# Designing a nanobody against trigger factor

The target was trigger factor from Pseudomonadota, possibly a single domain of it.

Target sequence: MNAQHPVPPARKLADFEGHWSLTRDIVHENGPPAFFEGEAHWTPQGDNLAYLEAGLLTVKGLAPIQGERRYLWGPDLTVYFEDGRVFHHVPARGGPVSHWCDPDQYDGRYDFTHWPSFEVEWQVSGPRKAYRMTSTYRRV

Starting nanobody, numbered sequentially along the chain: QVQLVESGGGLVQAGGSLRLSCAASGSTISRHQVGWYRQAPGKQRELVAAIFLSGRIIYADSVKGRFTLSRDNAKNTVYLQMNSLKPEDTAVYYCNVAPPRDYWGQGTQVTVSS

The two are predicted to dock like this:
């Protein structure tokens, strides 16, 4: 390992298991910024980890909104929607990901350089929506 | 298994104060987001106040400056101090520990008379 330019170790599914705090900054092209704070949990489900995030979305001047997302993470770091469709594959050392969900393009990036804290960014672009999300996970 | 028990509700005159308690068992509340919600008859349940793992607290605009959320980790209990109560604060108040979101207490009635 080069101490001056360390290469992040390859993440394994088990590295995510457990309880994490989550914050997310959301910047809309045509709307006010939003902030999400809550928790993320990866819990065993067979050979996979069931992902649950839950928390509160705030926008200045509006009542807070409860939000929840669920995914399934496989041993090869493939992330699935609840219905079994593939969402994306997490690069084990971090880096870019993408997902096409007609008519929207999802361009993401995982950053594991500060493990066990990590960041995920998504840029979503489509005819009816454009926003960027930056999520920060910290182990609890 | 997580259990939540709310207490401290009752009948109070407008301008008065009440302190609600949410005692938790089966979970350490300092390691979770905890929220107070309320539901008046014929209305949707709404957030009143929440405390995050970070210790950050948020309040609904309608209660800011009047209600204070606090946490006592030794008693595994979250409190909602409600001052300057108004008739529109009349509701059943529920404690919630997230996640999972379906951990709710049974609720405690707060009635504010004019």
């Amino acid at each position: 390992m080069n101490a001056q330019h360390p290469v992040p170790p390859a993440r394994k599914l088990a590295d995510f298991e457990g309880h994490w705090s989550l914050t997310r900054d959301i910047v809309h092209e045509n709307g006010p910024p939003a902030f999400f704070e809550g928790e993320a949990h990866w819990t065993p489900q067979g050979d996979n980890l069931a992902y649950l995030e839950a928390g509160l979305l705030t926008v200045k001047g509006l009542a807070p909104i409860q939000g929840e997302r669920r995914y399934l993470w496989g041993p090869d770091l493939t992330v699935y929607f609840e219905d079994g469709r593939v969402f994306h594959h997490v690069p084990a050392r971090g880096g870019p990901v993408s997902h096409w969900c007609d008519p929207d393009q999802y361009d993401g990036r995982y950053d594991f350089t500060h493990w066990p804290s990590f960041e995920v960014e998504w840029q979503v672009s489509g005819p009816r929506k454009a926003y960027r999300m930056t999520s920060t996970y910290r182990r609890v | 298994q997580v259990q939540l028990v709310e207490s401290g509700g009752g009948l109070v005159q407008a301008g008065g104060s009440l302190r609600l308690s949410c005692a938790a068992s089966g979970s350490t509340i300092s390691r979770h987001q905890v929220g107070w919600y309320r539901q008046a008859p014929g209305k949707q349940r709404e957030l009143v106040a929440a405390i995050f793992l970070s210790g950050r607290i948020i309040y609904a605009d309608s209660v800011k400056g009047r209600f204070t959320l606090s946490r006592d980790n030794a008693k595994n209990t979250v409190y909602l101090q409600m001052n300057s109560l108004k008739p529109e604060d009349t509701a059943v108040y529920y404690c919630n520990v997230a996640p999972p979101r379906d951990y709710w207490g049974q609720g405690t009635q707060v009635t504010v008379s004019s």

All structures and binding changes described here came from computational predictions of each variant's interface, not from measurements.

## The CDR1 and CDR2 loops

The first trial combined Q to S at position 33, L to I at position 53 and P to R at position 100, and was predicted to boost binding greatly. In CDR1, Q33 had rested against target L56 and made a backbone hydrogen bond to target E39. Serine kept that bond and added one from its hydroxyl, a good partner for a carboxylate. In CDR2, I53 touched E39 without reaching target S21 and V140 as leucine had. Neither residue at CDR3 position 100 made lasting contact. No single replacement could be credited, but all were carried forward in what became the current lead.

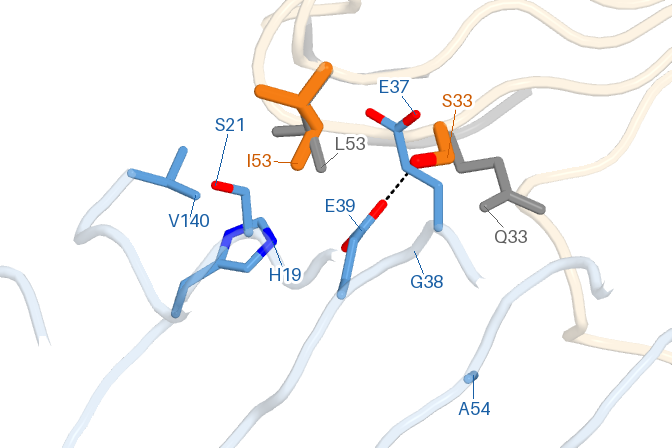
L53I and Q33S near target S21, E39 and V140, with old side chains in gray, new ones in orange and target residues in blue. In every panel, a dashed line is a polar contact in that particular model; the discussion ignores those that don't recur across predictions.

Replacing S with Y at position 54 was predicted to diminish binding sharply. This CDR2 serine had hydrogen-bonded to target E37, and the tyrosine variant could not be placed reliably on the target. Tyrosine also has a hydroxyl, but carries it on a large, rigid ring that may not have fitted here.

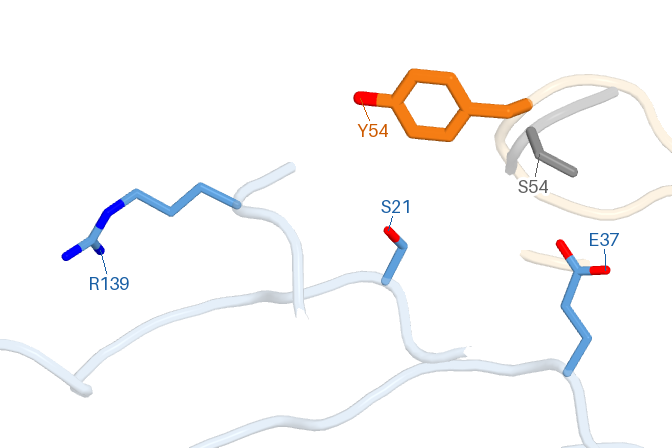
S54Y laid onto the earlier pose, near target S21, E37 and R139.

Next came R to D at position 31, H to Y at position 32 and F to G at position 52, with a steep predicted fall in binding. R31 had made a backbone hydrogen bond to target H19 and lain against V140, while H32 only grazed the target. F52 had covered target E37 and L56, which glycine, lacking a side chain, could not do in the same way. That loss was a plausible cause, though the model gave no dependable complex to check it against.

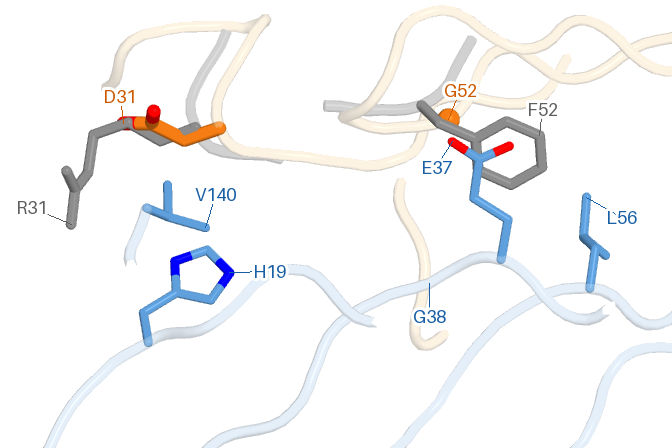
R31D and F52G with target H19, E37, L56 and V140.

Together, S to Y at position 33, S to A at position 54 and R to Q at position 56 were predicted to diminish binding severely. Binder R56 had lain against target F35 and formed a salt bridge with E37. Glutamine removed its charge, alanine removed the hydroxyl that bonded to E37, and tyrosine brought bulk next to E39. The binding arrangement became uncertain, and any of these could have contributed.

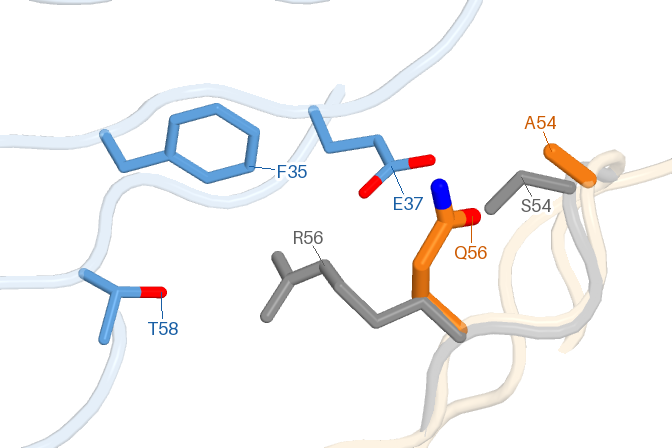
R56Q and S54A laid onto the earlier pose, near target F35, E37 and T58.

## Around target H19, S21 and E37

A lone replacement, R to H at position 31, left predicted binding about the same. Histidine preserved both the backbone bond to target H19 and the contact with V140, suggesting that arginine's charge mattered little here. Elsewhere, binder R101 gained contact with target Q66 and a salt bridge to E68, without a net benefit. The current lead kept R31.

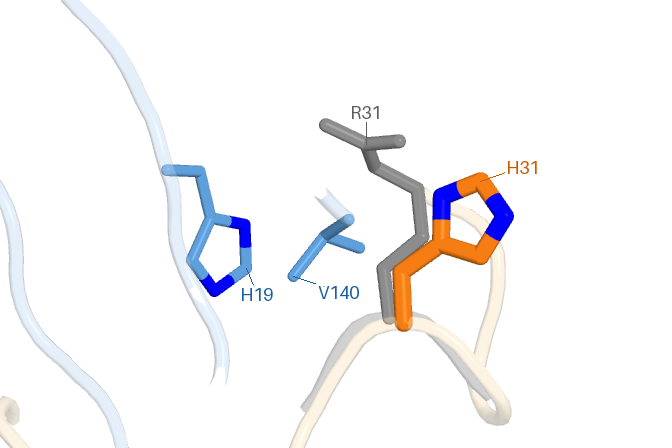
R31H beside target H19 and V140.

Binding was predicted to diminish greatly with S to T at position 54, R to H at position 56 and P to L at position 99. Threonine retained a hydroxyl, but histidine, shorter than arginine and usually uncharged, was a poor candidate for the salt bridge to target E37. In CDR3, leucine displaced a proline that had touched target Q66. With no trustworthy model of the complex, these effects could not be separated.

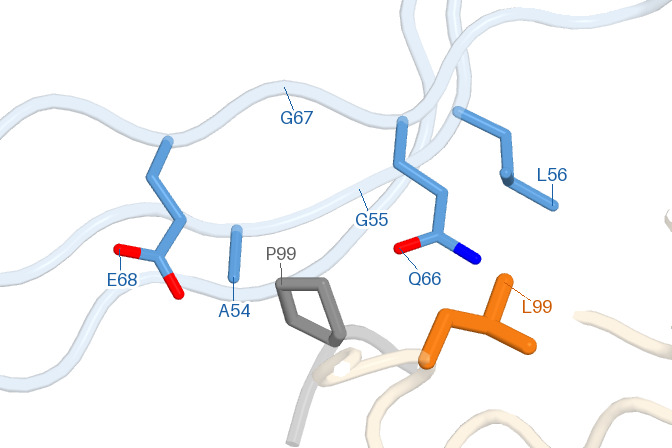
P99L laid onto the earlier pose, near target G55, L56 and Q66.

Changing S to R at position 54 made little difference to predicted binding. The hydrogen bond to target E37 disappeared, and arginine instead lay against target S21 and R138, close to the latter's positive charge. The serine's bond was therefore replaceable, perhaps because new packing offset both its loss and the repulsion. A flexible arginine may have found room where the stiff tyrosine could not. Serine stayed in the current lead.

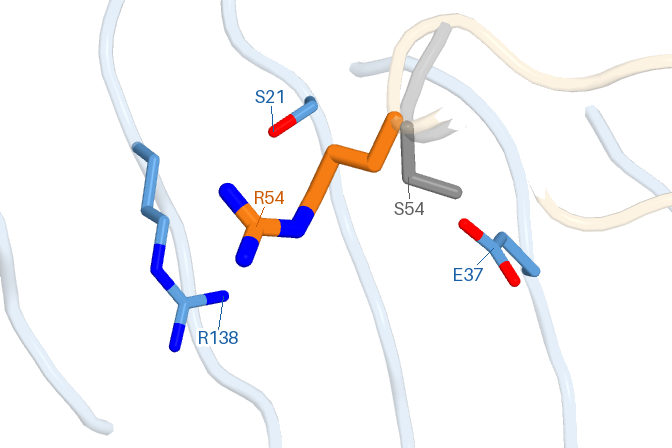
S54R with target S21, E37 and R138.

The combination of S to T at position 33, F to H at position 52 and R to S at position 56 was predicted to diminish binding heavily. Threonine was a modest change beside target E39. Histidine, however, put a smaller, polar ring where F52 had met target L56, and serine could not reproduce the reach or charge of R56. A weakened hold around E37 was a reasonable guess, although no reliable structure emerged.

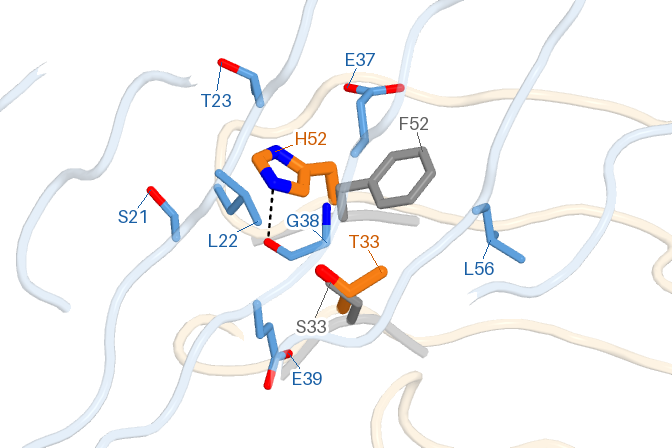
F52H and S33T near target E37, G38, E39 and L56.

## Around target G38 and L56

On its own, S to V at position 33 was predicted to boost binding. Valine gave up the side-chain hydrogen bond to target E39, kept the backbone one and settled against target G38. Glycine leaves its backbone exposed, which probably suited a compact nonpolar neighbour. Binder P99 also regained contact with E39, while binder I58 lost touch with target L56. This variant became the current lead.

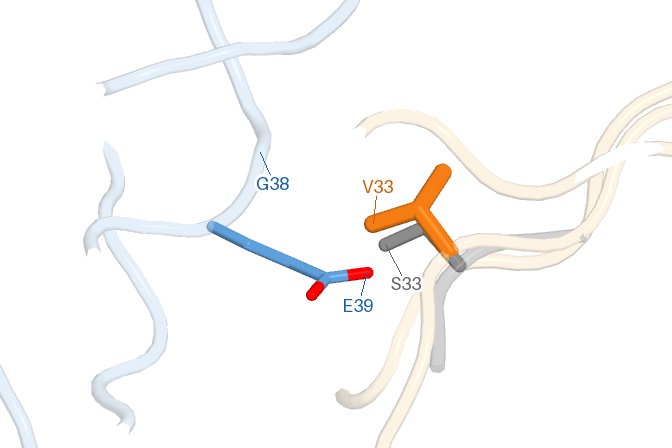
S33V against target G38 and E39.

A large predicted drop in binding followed I to L at position 53, R to I at position 56 and R to K at position 101. I53 had touched target S21 and E39, and R101 had touched Q66; both replacements were conservative. Isoleucine at position 56 was the more drastic, since it could not pair with the charge of target E37. That made it the likeliest cause, though the variant's placement was too uncertain to confirm this.

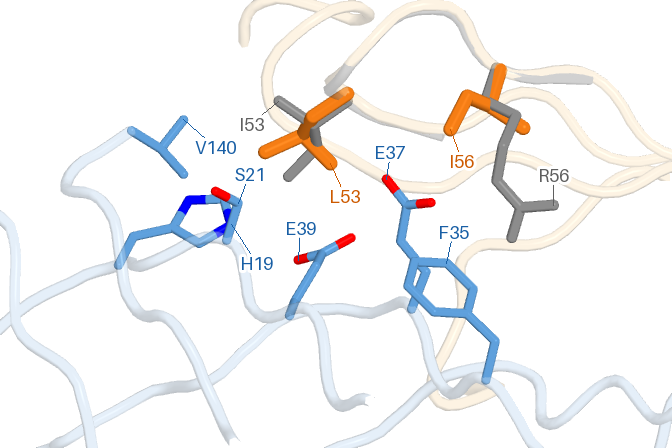
I53L and R56I laid onto the earlier pose, near target S21, F35, E37 and E39.

Introducing F to V at position 52, I to L at position 58 and R to E at position 101 was also predicted to diminish binding greatly. V52 still touched target E37 but no longer reached target L56, and E101 lost the arginine's contact with Q66. Binder L58 added target L56 and T58 to its contact with P64, and binder H32 and I53 gained some packing. Meanwhile, binder S54 lost its bond to E37 and R56 left target F35. The large ring at position 52 may have supported this whole part of CDR2.

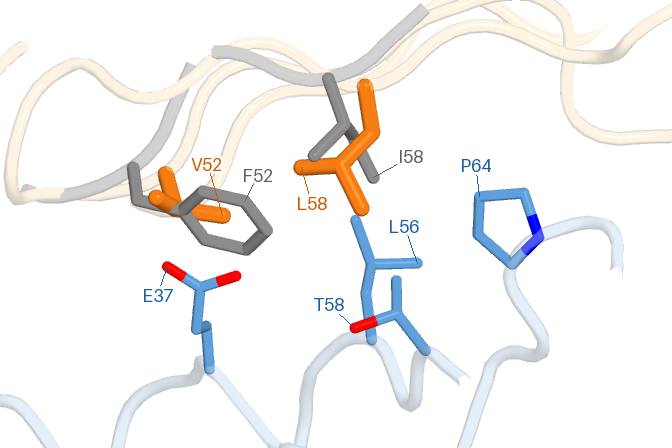
I58L and F52V with target E37, L56, T58 and P64.

## CDR3 and the strand around target Q66

Three replacements, V to S at position 33, A to G at position 98 and P to L at position 99, were together predicted to boost binding. Serine traded the G38 contact for its earlier side-chain bond to target E39, and G98 merely brushed target A54, where alanine had rested. P99 had touched target E39 and H41; leucine instead lay on target G55 and L56 and made a backbone hydrogen bond to Q66. Unlike proline, leucine has a backbone NH to donate, and glycine may have helped the loop adjust.

Binder H32 gained contact with target H19, and R100 reached target L52, albeit near the like charge of target R70. Framework Y37 lost its hold on Q66. Since valine had previously outperformed serine, the gain probably arose in CDR3, though neither replacement there was isolated. All three passed into the current lead.

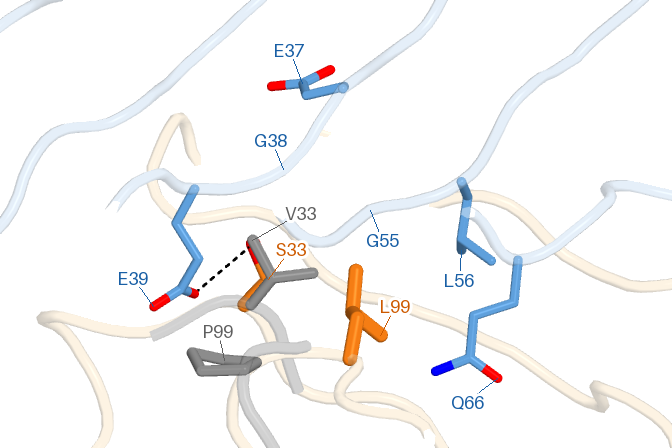
P99L and V33S near target G38, E39, G55, L56 and Q66, with the old binder laid onto the new pose.

With F to P at position 52, S to R at position 54 and L to F at position 99, predicted binding diminished sharply. Proline removed the aromatic ring over target E37 and L56 and constrained the backbone, while phenylalanine added bulk where L99 had met G55 and L56. Arginine at position 54 had been tolerated alone, making the other two more suspect, but no convincing complex was available to decide.

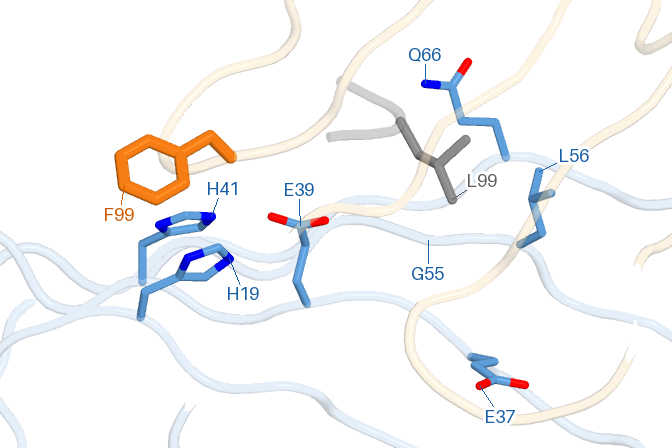
L99F laid onto the earlier pose, near target G55, L56 and Q66.

Trimming R to A at position 101 left predicted binding essentially unchanged. Arginine had lain against target Q66 and E68 and hydrogen-bonded to the backbone of Q66. Alanine kept only the bond from its own backbone to E68, which suggested that the main chain mattered more than the side chain here. The current lead retained R101.

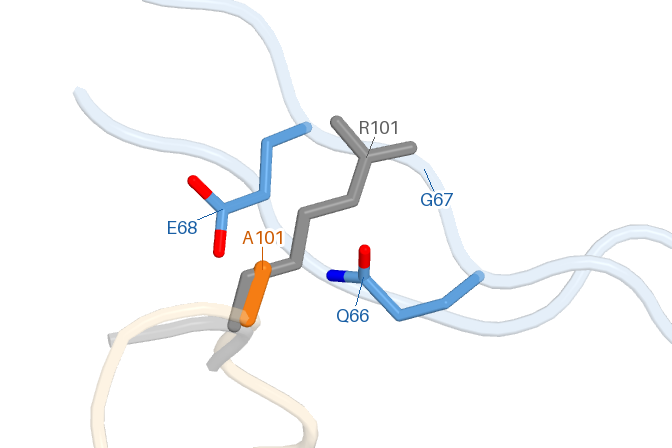
R101A beside target Q66, G67 and E68.

The replacement of G with Y at position 98 was predicted to diminish binding greatly. Tyrosine made contact with target A54 and L56, and binder I58 regained L56, but binder H32 lost its hydrogen bond to target E39. More contact was thus no guarantee of a better design. The ring may have crowded a site that had accommodated both alanine and glycine.

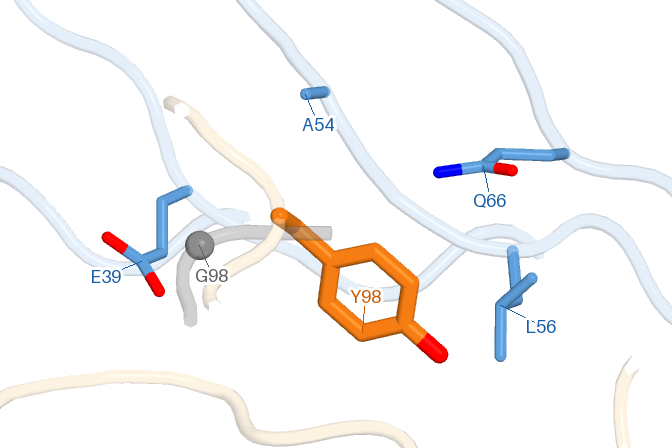
G98Y with target E39, A54, L56 and Q66.

Exchanging L for R at position 99 likewise caused a large predicted loss of binding. The nanobody shifted, and arginine left target G55, L56 and Q66 to lie against E68 and form a salt bridge with E82, near the positive target R70. Binder H32 lost its bond to E39, and R100 left target L52. The new salt bridge apparently could not repay the loss of leucine's nonpolar seat and backbone bond.

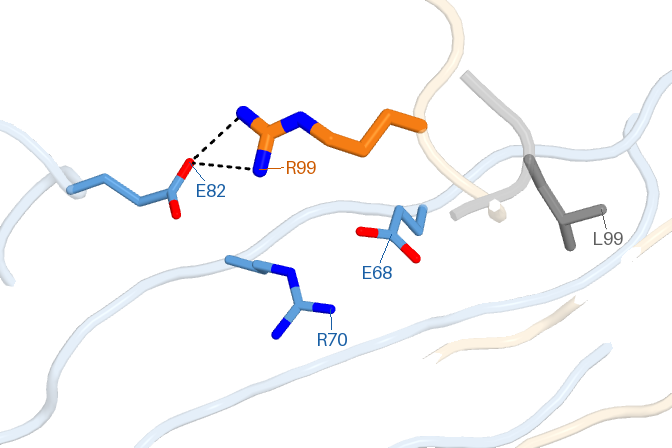
L99R near target E68, R70 and E82, with the old binder laid onto the new pose.

## What the target wants from a binder

The best design carried Q to S at position 33, L to I at position 53, A to G at position 98, P to L at position 99 and P to R at position 100. It was predicted to bind far better than the starting nanobody, with a confidently modelled interface.

Final sequence: QVQLVESGGGLVQAGGSLRLSCAASGSTISRHSVGWYRQAPGKQRELVAAIFISGRIIYADSVKGRFTLSRDNAKNTVYLQMNSLKPEDTAVYYCNVGLRRDYWGQGTQVTVSS

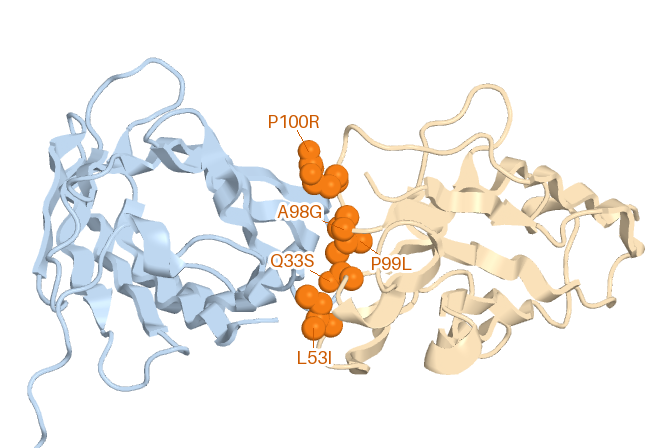
The final complex, with the target in pale blue, the binder in pale orange and side chains that differ from the start as orange spheres.

The predictions favored backbone hydrogen bonds to the target's exposed strands: from binder position 31 to H19, from 33 to E39, and from 99 through 101 to Q66 and E68. They favored a compact serine or valine at position 33, with H32 also bonding to E39, and a small residue at 98. Target L56 and P64 suited nonpolar partners, supplied by binder L47, F52, I58 and L99. Target E37 and F35 appeared to want the long, positive R56. Every variant that replaced F52 or R56 fared much worse, although neither was changed alone.

Binder positions 31, 54 and 101 were more forgiving, accepting histidine, arginine and alanine respectively. The predictions argued most directly against tyrosine at 54 or 98 and arginine at 99, and favored preserving the nonpolar centre and its surrounding hydrogen bonds over adding bulk or a new salt bridge at their expense.